The target is the C-terminal domain-containing region of an antirepressor protein from Enterobacterales. The site is one face of its long N-terminal helix, where hydrophobic side chains lie among charged and polar ones. The binder, an 87-residue minibinder, lay along it using its second and third helices. All structures and outcomes here were computed, and experiments might show something different.

Target sequence: MISKLQFNQLAEQVRLYETRLTELEQVITTMQRKHSIPEGMSPLTTLAAEMGLSTSKAELLARNCGVLVVRQGNQLIVNESRYREAATIVIKGSKRKIGSKYWYHPLIGKFIMTGRAPK

Starting binder: SLEEDKKRLEYYKKKGKKLYEEIKKLAKSPEILKLIEKRYKRFMRVIKLMGENEELIKEYMEDLDEVSEMFFKIAEKALKLVKEENQ

Structure prediction before any mutation:
């Protein structure tokens, strides 16, 4: 049987822990709401990496194709389905000279297309 | 660095889970388990939320360090008590 004193000492330590845990939960929730991405939107950097484009070229693609770019905190977000549609058209319409590593499309200019996002 | 922080976050997750599972396995009295379980589940949810957002890790890892050490202290004390109860 656990003594009343031992249980009360543990309970007090749990209460102090719970106070600090609650404070952390509150700041995380507040920060998470500030950075919450609306349904149907995605970070531009994620879509750029997925499609093998630099962030600057991905942004240029969105602007020139009429896809709204919204700033949310430290990142840019776009409607995912509209961006994917525009990017598919632009990438399919891009051309590459024989022997060159560069691709070209009138809407985004000269670029290098990669097959994966580096970390 | 962010990679070191991610490793530390995963370490806290694993250690917290191990301590909780040992308490759950050995507790004969519901009072100790009841006191710990809710706060363990909330701790795991905080870890999950921070792991899903690198900005949260960068900003609040020191706060998580403190919260994790406090949880380990209470969990280790609880584990000691349930082991003594079983003797």
């Amino acid at each position: 049987m656990i003594s009343k004193l031992q249980f009360n000492q543990l309970a007090e330590q749990v209460r102090l822990y719970e106070t600090r845990l609650t404070e952390l939960e509150q700041v995380i929730t507040t920060m998470q709401r500030k950075h919450s991405i609306p349904e149907g939107m995605s970070p531009l950097t994620t879509l750029a990496a997925e499609m093998g484009l630099s962030t600057s070229k991905a942004e240029l693609l969105a602007r020139n194709c009429g896809v709204l770019v919204v700033r949310q905190g430290n990142q840019l977000i776009v409607n995912e389905s509209r961006y994917r549609e525009a990017a598919t058209i632009v990438i399919k319409g891009s051309k590459r000279k024989i022997g060159s590593k560069y691709w070209y499309h009138p809407l985004i200019g000269k670029f290098i297309m990669t097959g994966r996002a580096p970390k | 660095s962010l990679e070191e922080d991610k490793k530390r976050l995963e370490y806290y997750k694993k250690k917290g889970k191990k301590l909780y599972e040992e308490i759950k396995k050995l507790a004969k009295s519901p009072e100790i388990l009841k006191l710990i379980e809710k706060r363990y589940k909330r701790f795991m949810r905080v870890i999950k939320l921070m792991g899903e957002n690198e900005e949260l890790i960068k900003e609040y890892m020191e706060d998580l360090d403190e919260v994790s050490e406090m949880f380990f202290k209470i969990a280790e004390k609880a584990l000691k008590l349930v082991k003594e109860e079983n003797q």

Every change was made in the binder, and the residues it touched belong to the target.

## Trial 1: R42L

R42, on helix 2, formed salt bridges with the target's E18 and E25, hydrogen-bonded to T22 and rested against L21. Replacing it with leucine was predicted to diminish binding, and no reliable pose emerged. Leucine can neither pair with acids nor donate a side-chain hydrogen bond, which probably explains the setback.

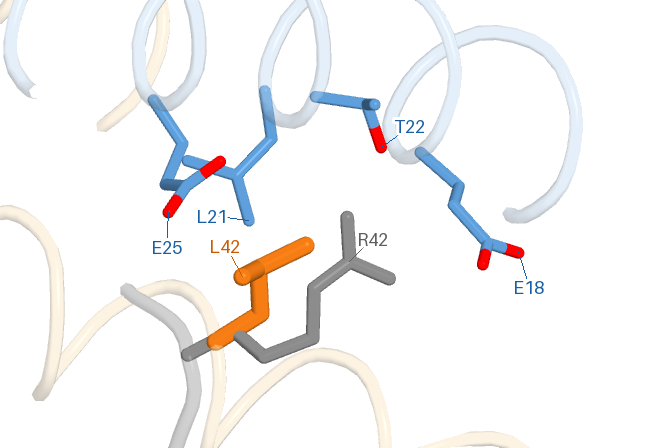
R42L beside target E18, L21, T22 and E25, with the old side chain gray, the new one orange and target residues blue. These views use one predicted model apiece and draw its polar contacts as dashes; some don't hold up in repeat predictions, and the text doesn't count them.

## Trial 2: L56I+L81E

On helix 3, L56 touched the target's I28 and M31, while L81 touched I2, Q6 and L10. The pair was predicted to diminish binding and left the binder's placement uncertain. A charge in that largely hydrophobic patch around I2 may have been costly, though neither change was tested alone.

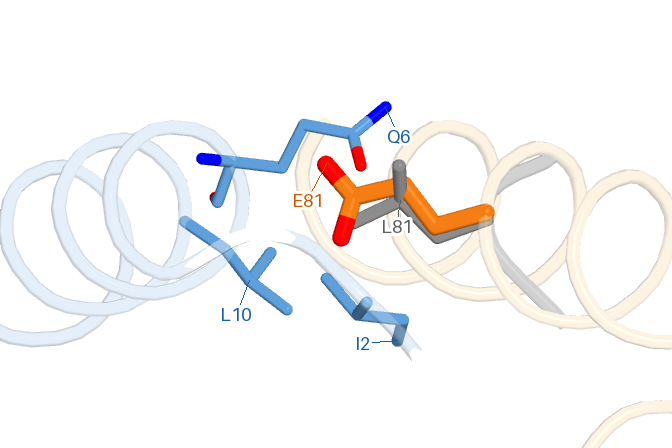
L81E with target I2, Q6 and L10.

## Trial 3: L56V

L56, against the target's I28 and M31, was shortened to valine. Predicted binding stayed about level, so the start remained the running best. Valine reached the same partners, suggesting that a smaller hydrophobic residue suffices here.

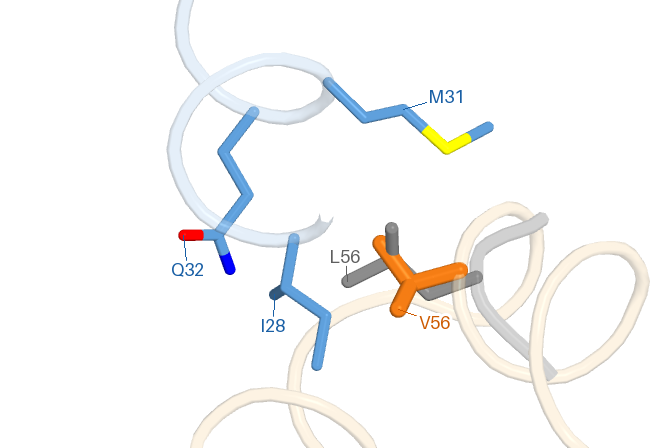
L56V near target I28, M31 and Q32.

## Trial 4: I32F+M50F

Both positions lie on helix 2, where I32 met the target's I2, F7 and L10, and M50 met I28. Together the phenylalanines were predicted to boost binding, and this became the running best. F32 kept the same partners and F50 added L24, although the binder's A78 and L81 lost touch with L10. Broad rings plausibly covered these hydrophobic patches better, but the credit cannot be divided.

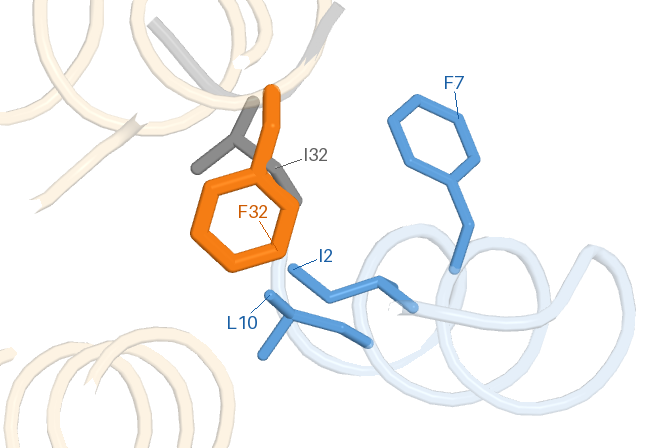
I32F with target I2, F7 and L10.

## Trial 5: F32W+L56D

F32 lay against the target's I2, F7 and L10, and L56 against I28 and M31. This combination was predicted to diminish binding sharply, with no dependable pose. Aspartate would bring a charge to a hydrophobic surface, and tryptophan may have been too bulky; either could be responsible.

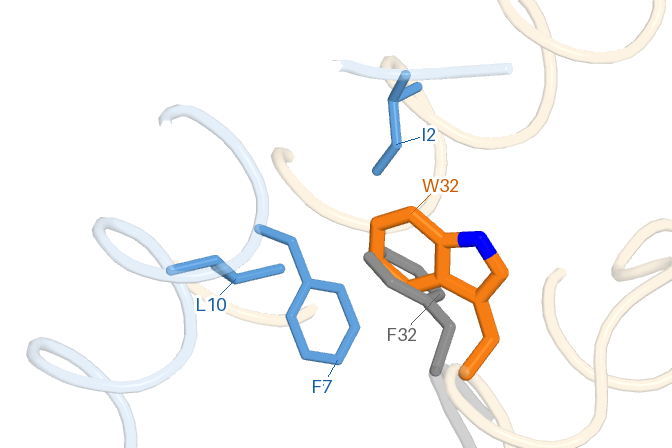
F32W beside target I2, F7 and L10.

## Trial 6: Y60L+D63P

In the middle of helix 3, Y60 touched the target's V27, and D63 formed a salt bridge with R20. The model predicted that the pair would boost binding, and both were carried forward. L60 nestled against L24, V27, I28 and M31, whereas P63 gave up the salt bridge and only grazed L24. Leucine's fit may have outweighed that loss and proline's usual strain on a helix, though their effects were not separated.

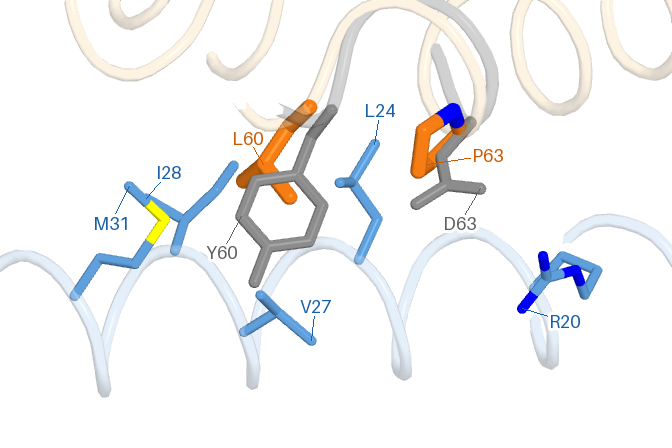
Y60L+D63P with target R20, L24, V27, I28 and M31.

## Trial 7: L35Y

L35, on helix 2, contacted the target's F7, L10, A11 and V14. Tyrosine here was predicted to boost binding and joined the running best. Y35 retained only F7 and V14, while farther along the helix V46 gained the target's L21 and F50 regained L24. The ring may have seated the helix better, but the contacts alone do not explain the gain.

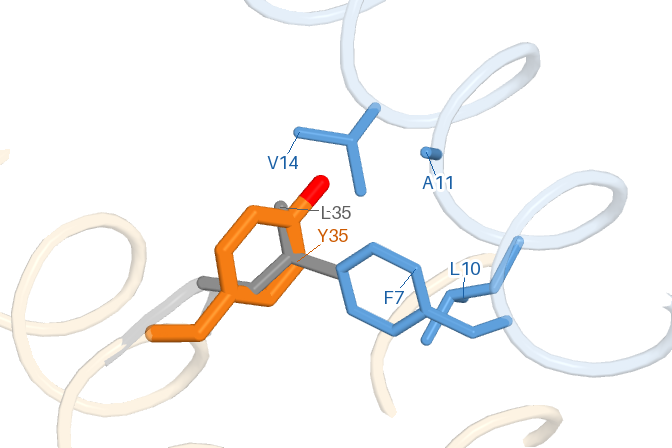
L35Y among target F7, L10, A11 and V14.

## Trial 8: L81A+E84R

Near the end of helix 3, L81 touched the target's I2 and Q6, and E84 barely reached Q6. These changes were predicted to diminish binding and were dropped. A81 held only I2, and R84 remained marginal. Lost leucine packing is a likely cause, although the charge reversal may also have mattered.

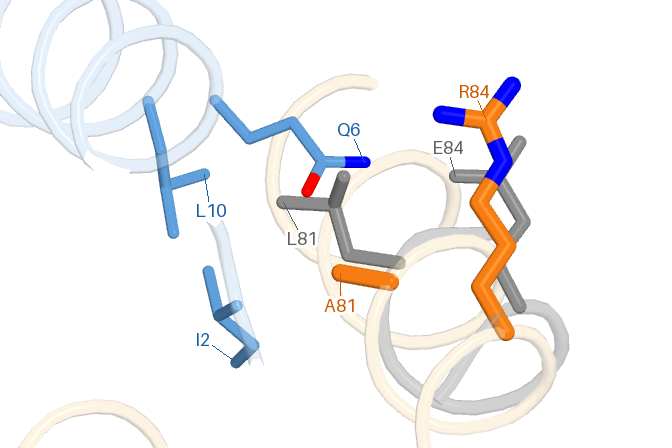
L81A+E84R near target I2, Q6 and L10.

## Trial 9: E85D

E85 rested against the target's M1. Shortening it left predicted binding essentially unchanged, and the change was not kept. D85 still touched M1, so length seemed unimportant at this edge.

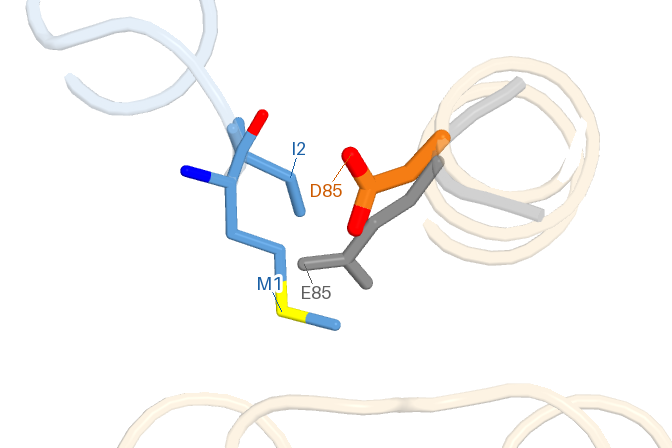
E85D beside target M1 and I2.

## Trial 10: I74L+L81V

I74, on helix 3, sat against the target's Q13, V14 and Y17, and L81 against I2 and Q6. The two substitutions were predicted to diminish binding. L74 kept its partners, but V81 lost Q6 and the binder's F32 lost F7. As in trial 8, a shorter residue at 81 may have loosened this end, though I74L could have contributed.

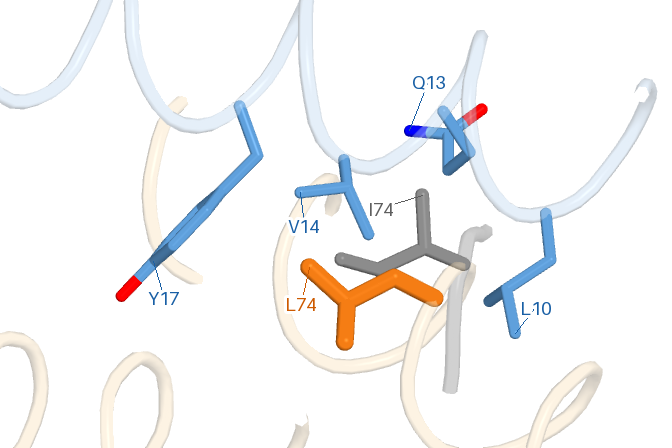
I74L with target L10, Q13, V14 and Y17.

## Trial 11: K73S

K73, on helix 3, had no consistent contact with the target. Serine made little difference to predicted binding and was not adopted. It merely brushed Q13, as expected of a peripheral position.

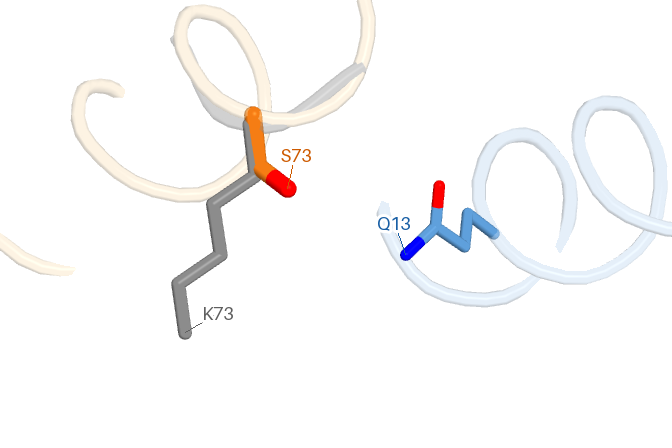
K73S near target Q13.

## Trial 12: L64M

L64, on helix 3, only skimmed the target's L24. With methionine, predicted binding held steady, and leucine stayed. M64 was just as marginal, and a new contact between the binder's P63 and L24 brought no evident benefit.

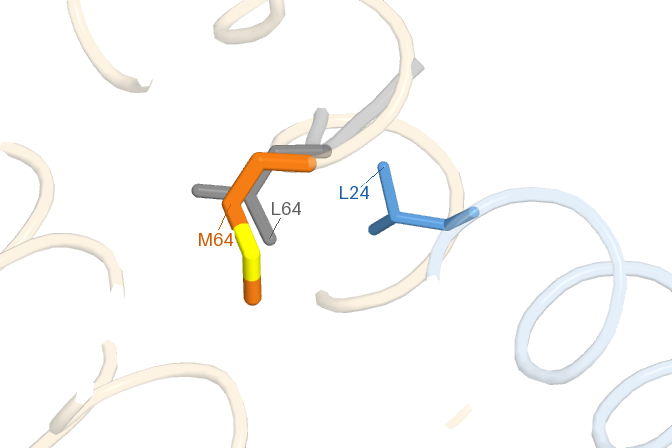
L64M near target L24.

## Trial 13: E55D

E55, early in helix 3, touched the target's M31 and hydrogen-bonded to H35. Aspartate was predicted to leave binding much as it was. D55 lost the hydrogen bond and scarcely reached M31, suggesting that these edge contacts contributed little.

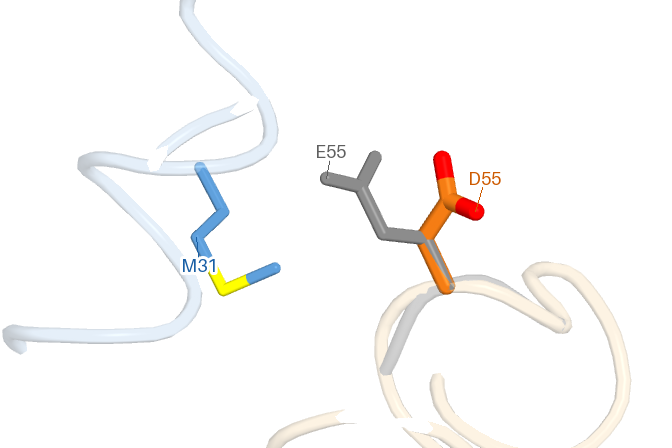
E55D beside target M31, with the old binder laid onto the new pose.

## Trial 14: E66Y

E66, on helix 3, formed a salt bridge with the target's R20. Tyrosine had no clear effect on predicted binding and was not kept. Y66 instead met the target's G66 and L68, and nearby binder residues reached its R63, V70 and R71. These contacts outside the site may have offset the lost bridge, or may reflect uncertain placement of that part of the target.

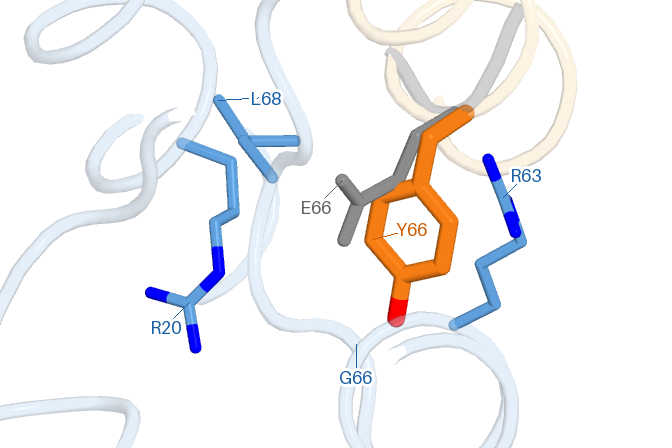
E66Y with target R20, R63, G66 and L68, the old binder laid onto the new pose.

## Trial 15: K77N+E85D

On helix 3, K77 lay against the target's Q9 and L10, and E85 against M1. Predicted binding hardly moved, and the running best stood. N77 hydrogen-bonded to Q13, while D85 bonded to the backbone of M1 and added I2. Such exposed hydrogen bonds compete with water and may have offered little net gain.

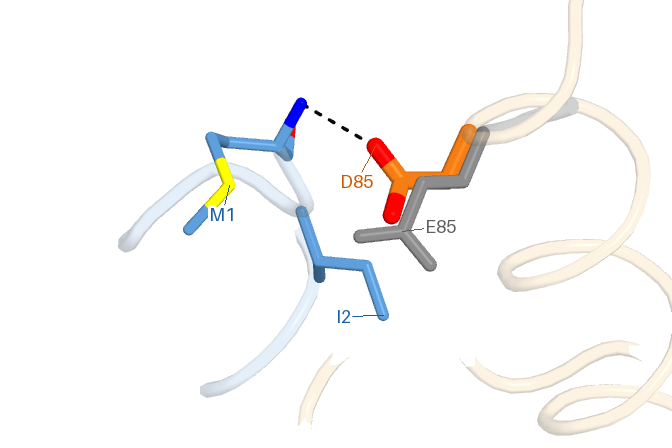
E85D next to target M1 and I2.

## Trial 16: F32M+R42L

F32 covered the target's I2, F7 and L10, while R42 engaged E18, L21, T22 and E25. This pair was predicted to diminish binding greatly, and no trustworthy pose was found. R42L had already been unfavorable alone, so losing its charge pairing probably mattered again; the share due to F32M is unknown.

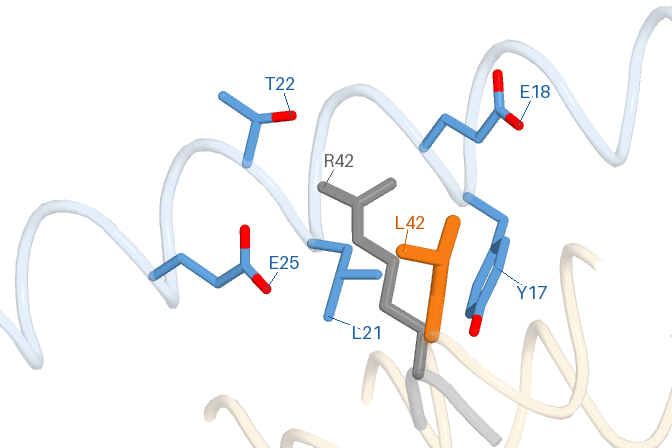
R42L with target Y17, E18, L21, T22 and E25.

## Trial 17: E55N

E55, touching the target's M31 and hydrogen-bonded to H35, became asparagine. The prediction showed no appreciable shift in binding. Like aspartate, N55 lost H35 and barely met M31, implying that neither charge nor reach was essential.

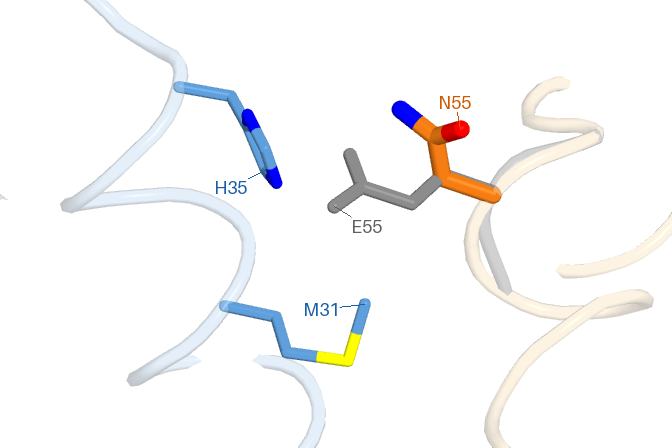
E55N near target M31 and H35.

## Trial 18: L64M+E85D

L64 grazed the target's L24, and E85 touched M1. Combined, the changes left predicted binding about the same and were not retained. M64 remained peripheral, and D85 hydrogen-bonded to the backbone of M1 and touched I2. Changes that were neutral separately stayed neutral together.

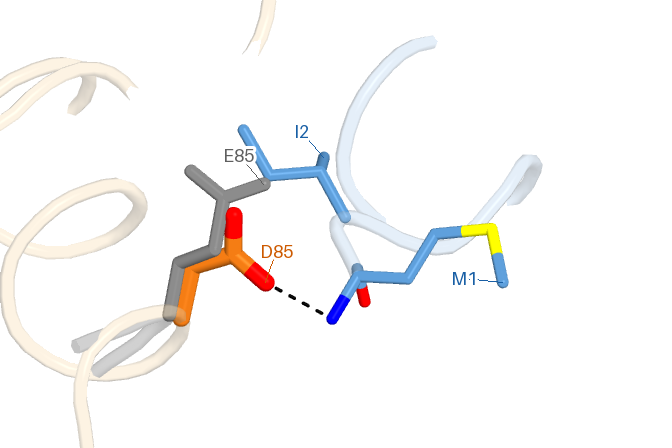
E85D alongside target M1 and I2.

## The final design

The overall best came from trial 7 and carried I32F+L35Y+M50F+Y60L+D63P. It was predicted to bind far better than the start, with a confidently modelled interface.

Final binder: SLEEDKKRLEYYKKKGKKLYEEIKKLAKSPEFLKYIEKRYKRFMRVIKLFGENEELIKELMEPLDEVSEMFFKIAEKALKLVKEENQ

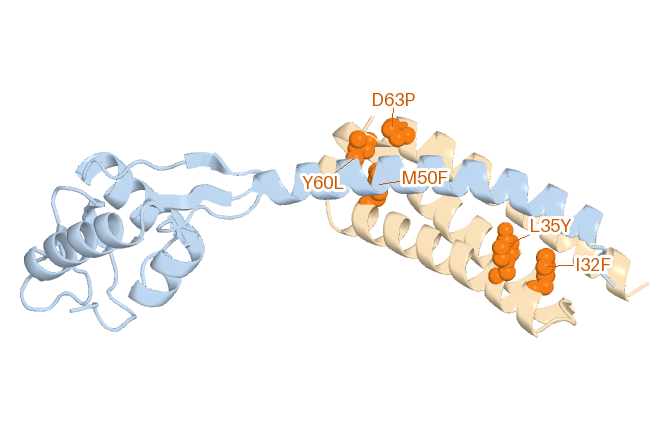
The final complex, with the target pale blue, the binder pale orange and side chains that differ from the start as orange spheres.

## What this target wants

The predictions favor hydrophobic cover along the target helix. Near its start, the binder's F32 and Y35 supplied rings against I2, F7, L10 and V14, helped by a full-length leucine at 81. In the middle, the binder's V67, M70, F71 and I74 surrounded Y17. Farther along, F50, L60 and a leucine or valine at 56 covered the patch formed by the target's L24, V27, I28 and M31.

The predictions also favor arginine at 42, facing the target's E18 and E25. The binder's R39 paired with E18 too, but was never varied. Positions 55, 64, 73, 77 and 85 tolerated the substitutions tried, without gain. The changes to avoid are leucine at 42 and, less certainly because they were tested only in pairs, acids at 56 or 81, smaller residues at 81, and tryptophan or methionine at 32.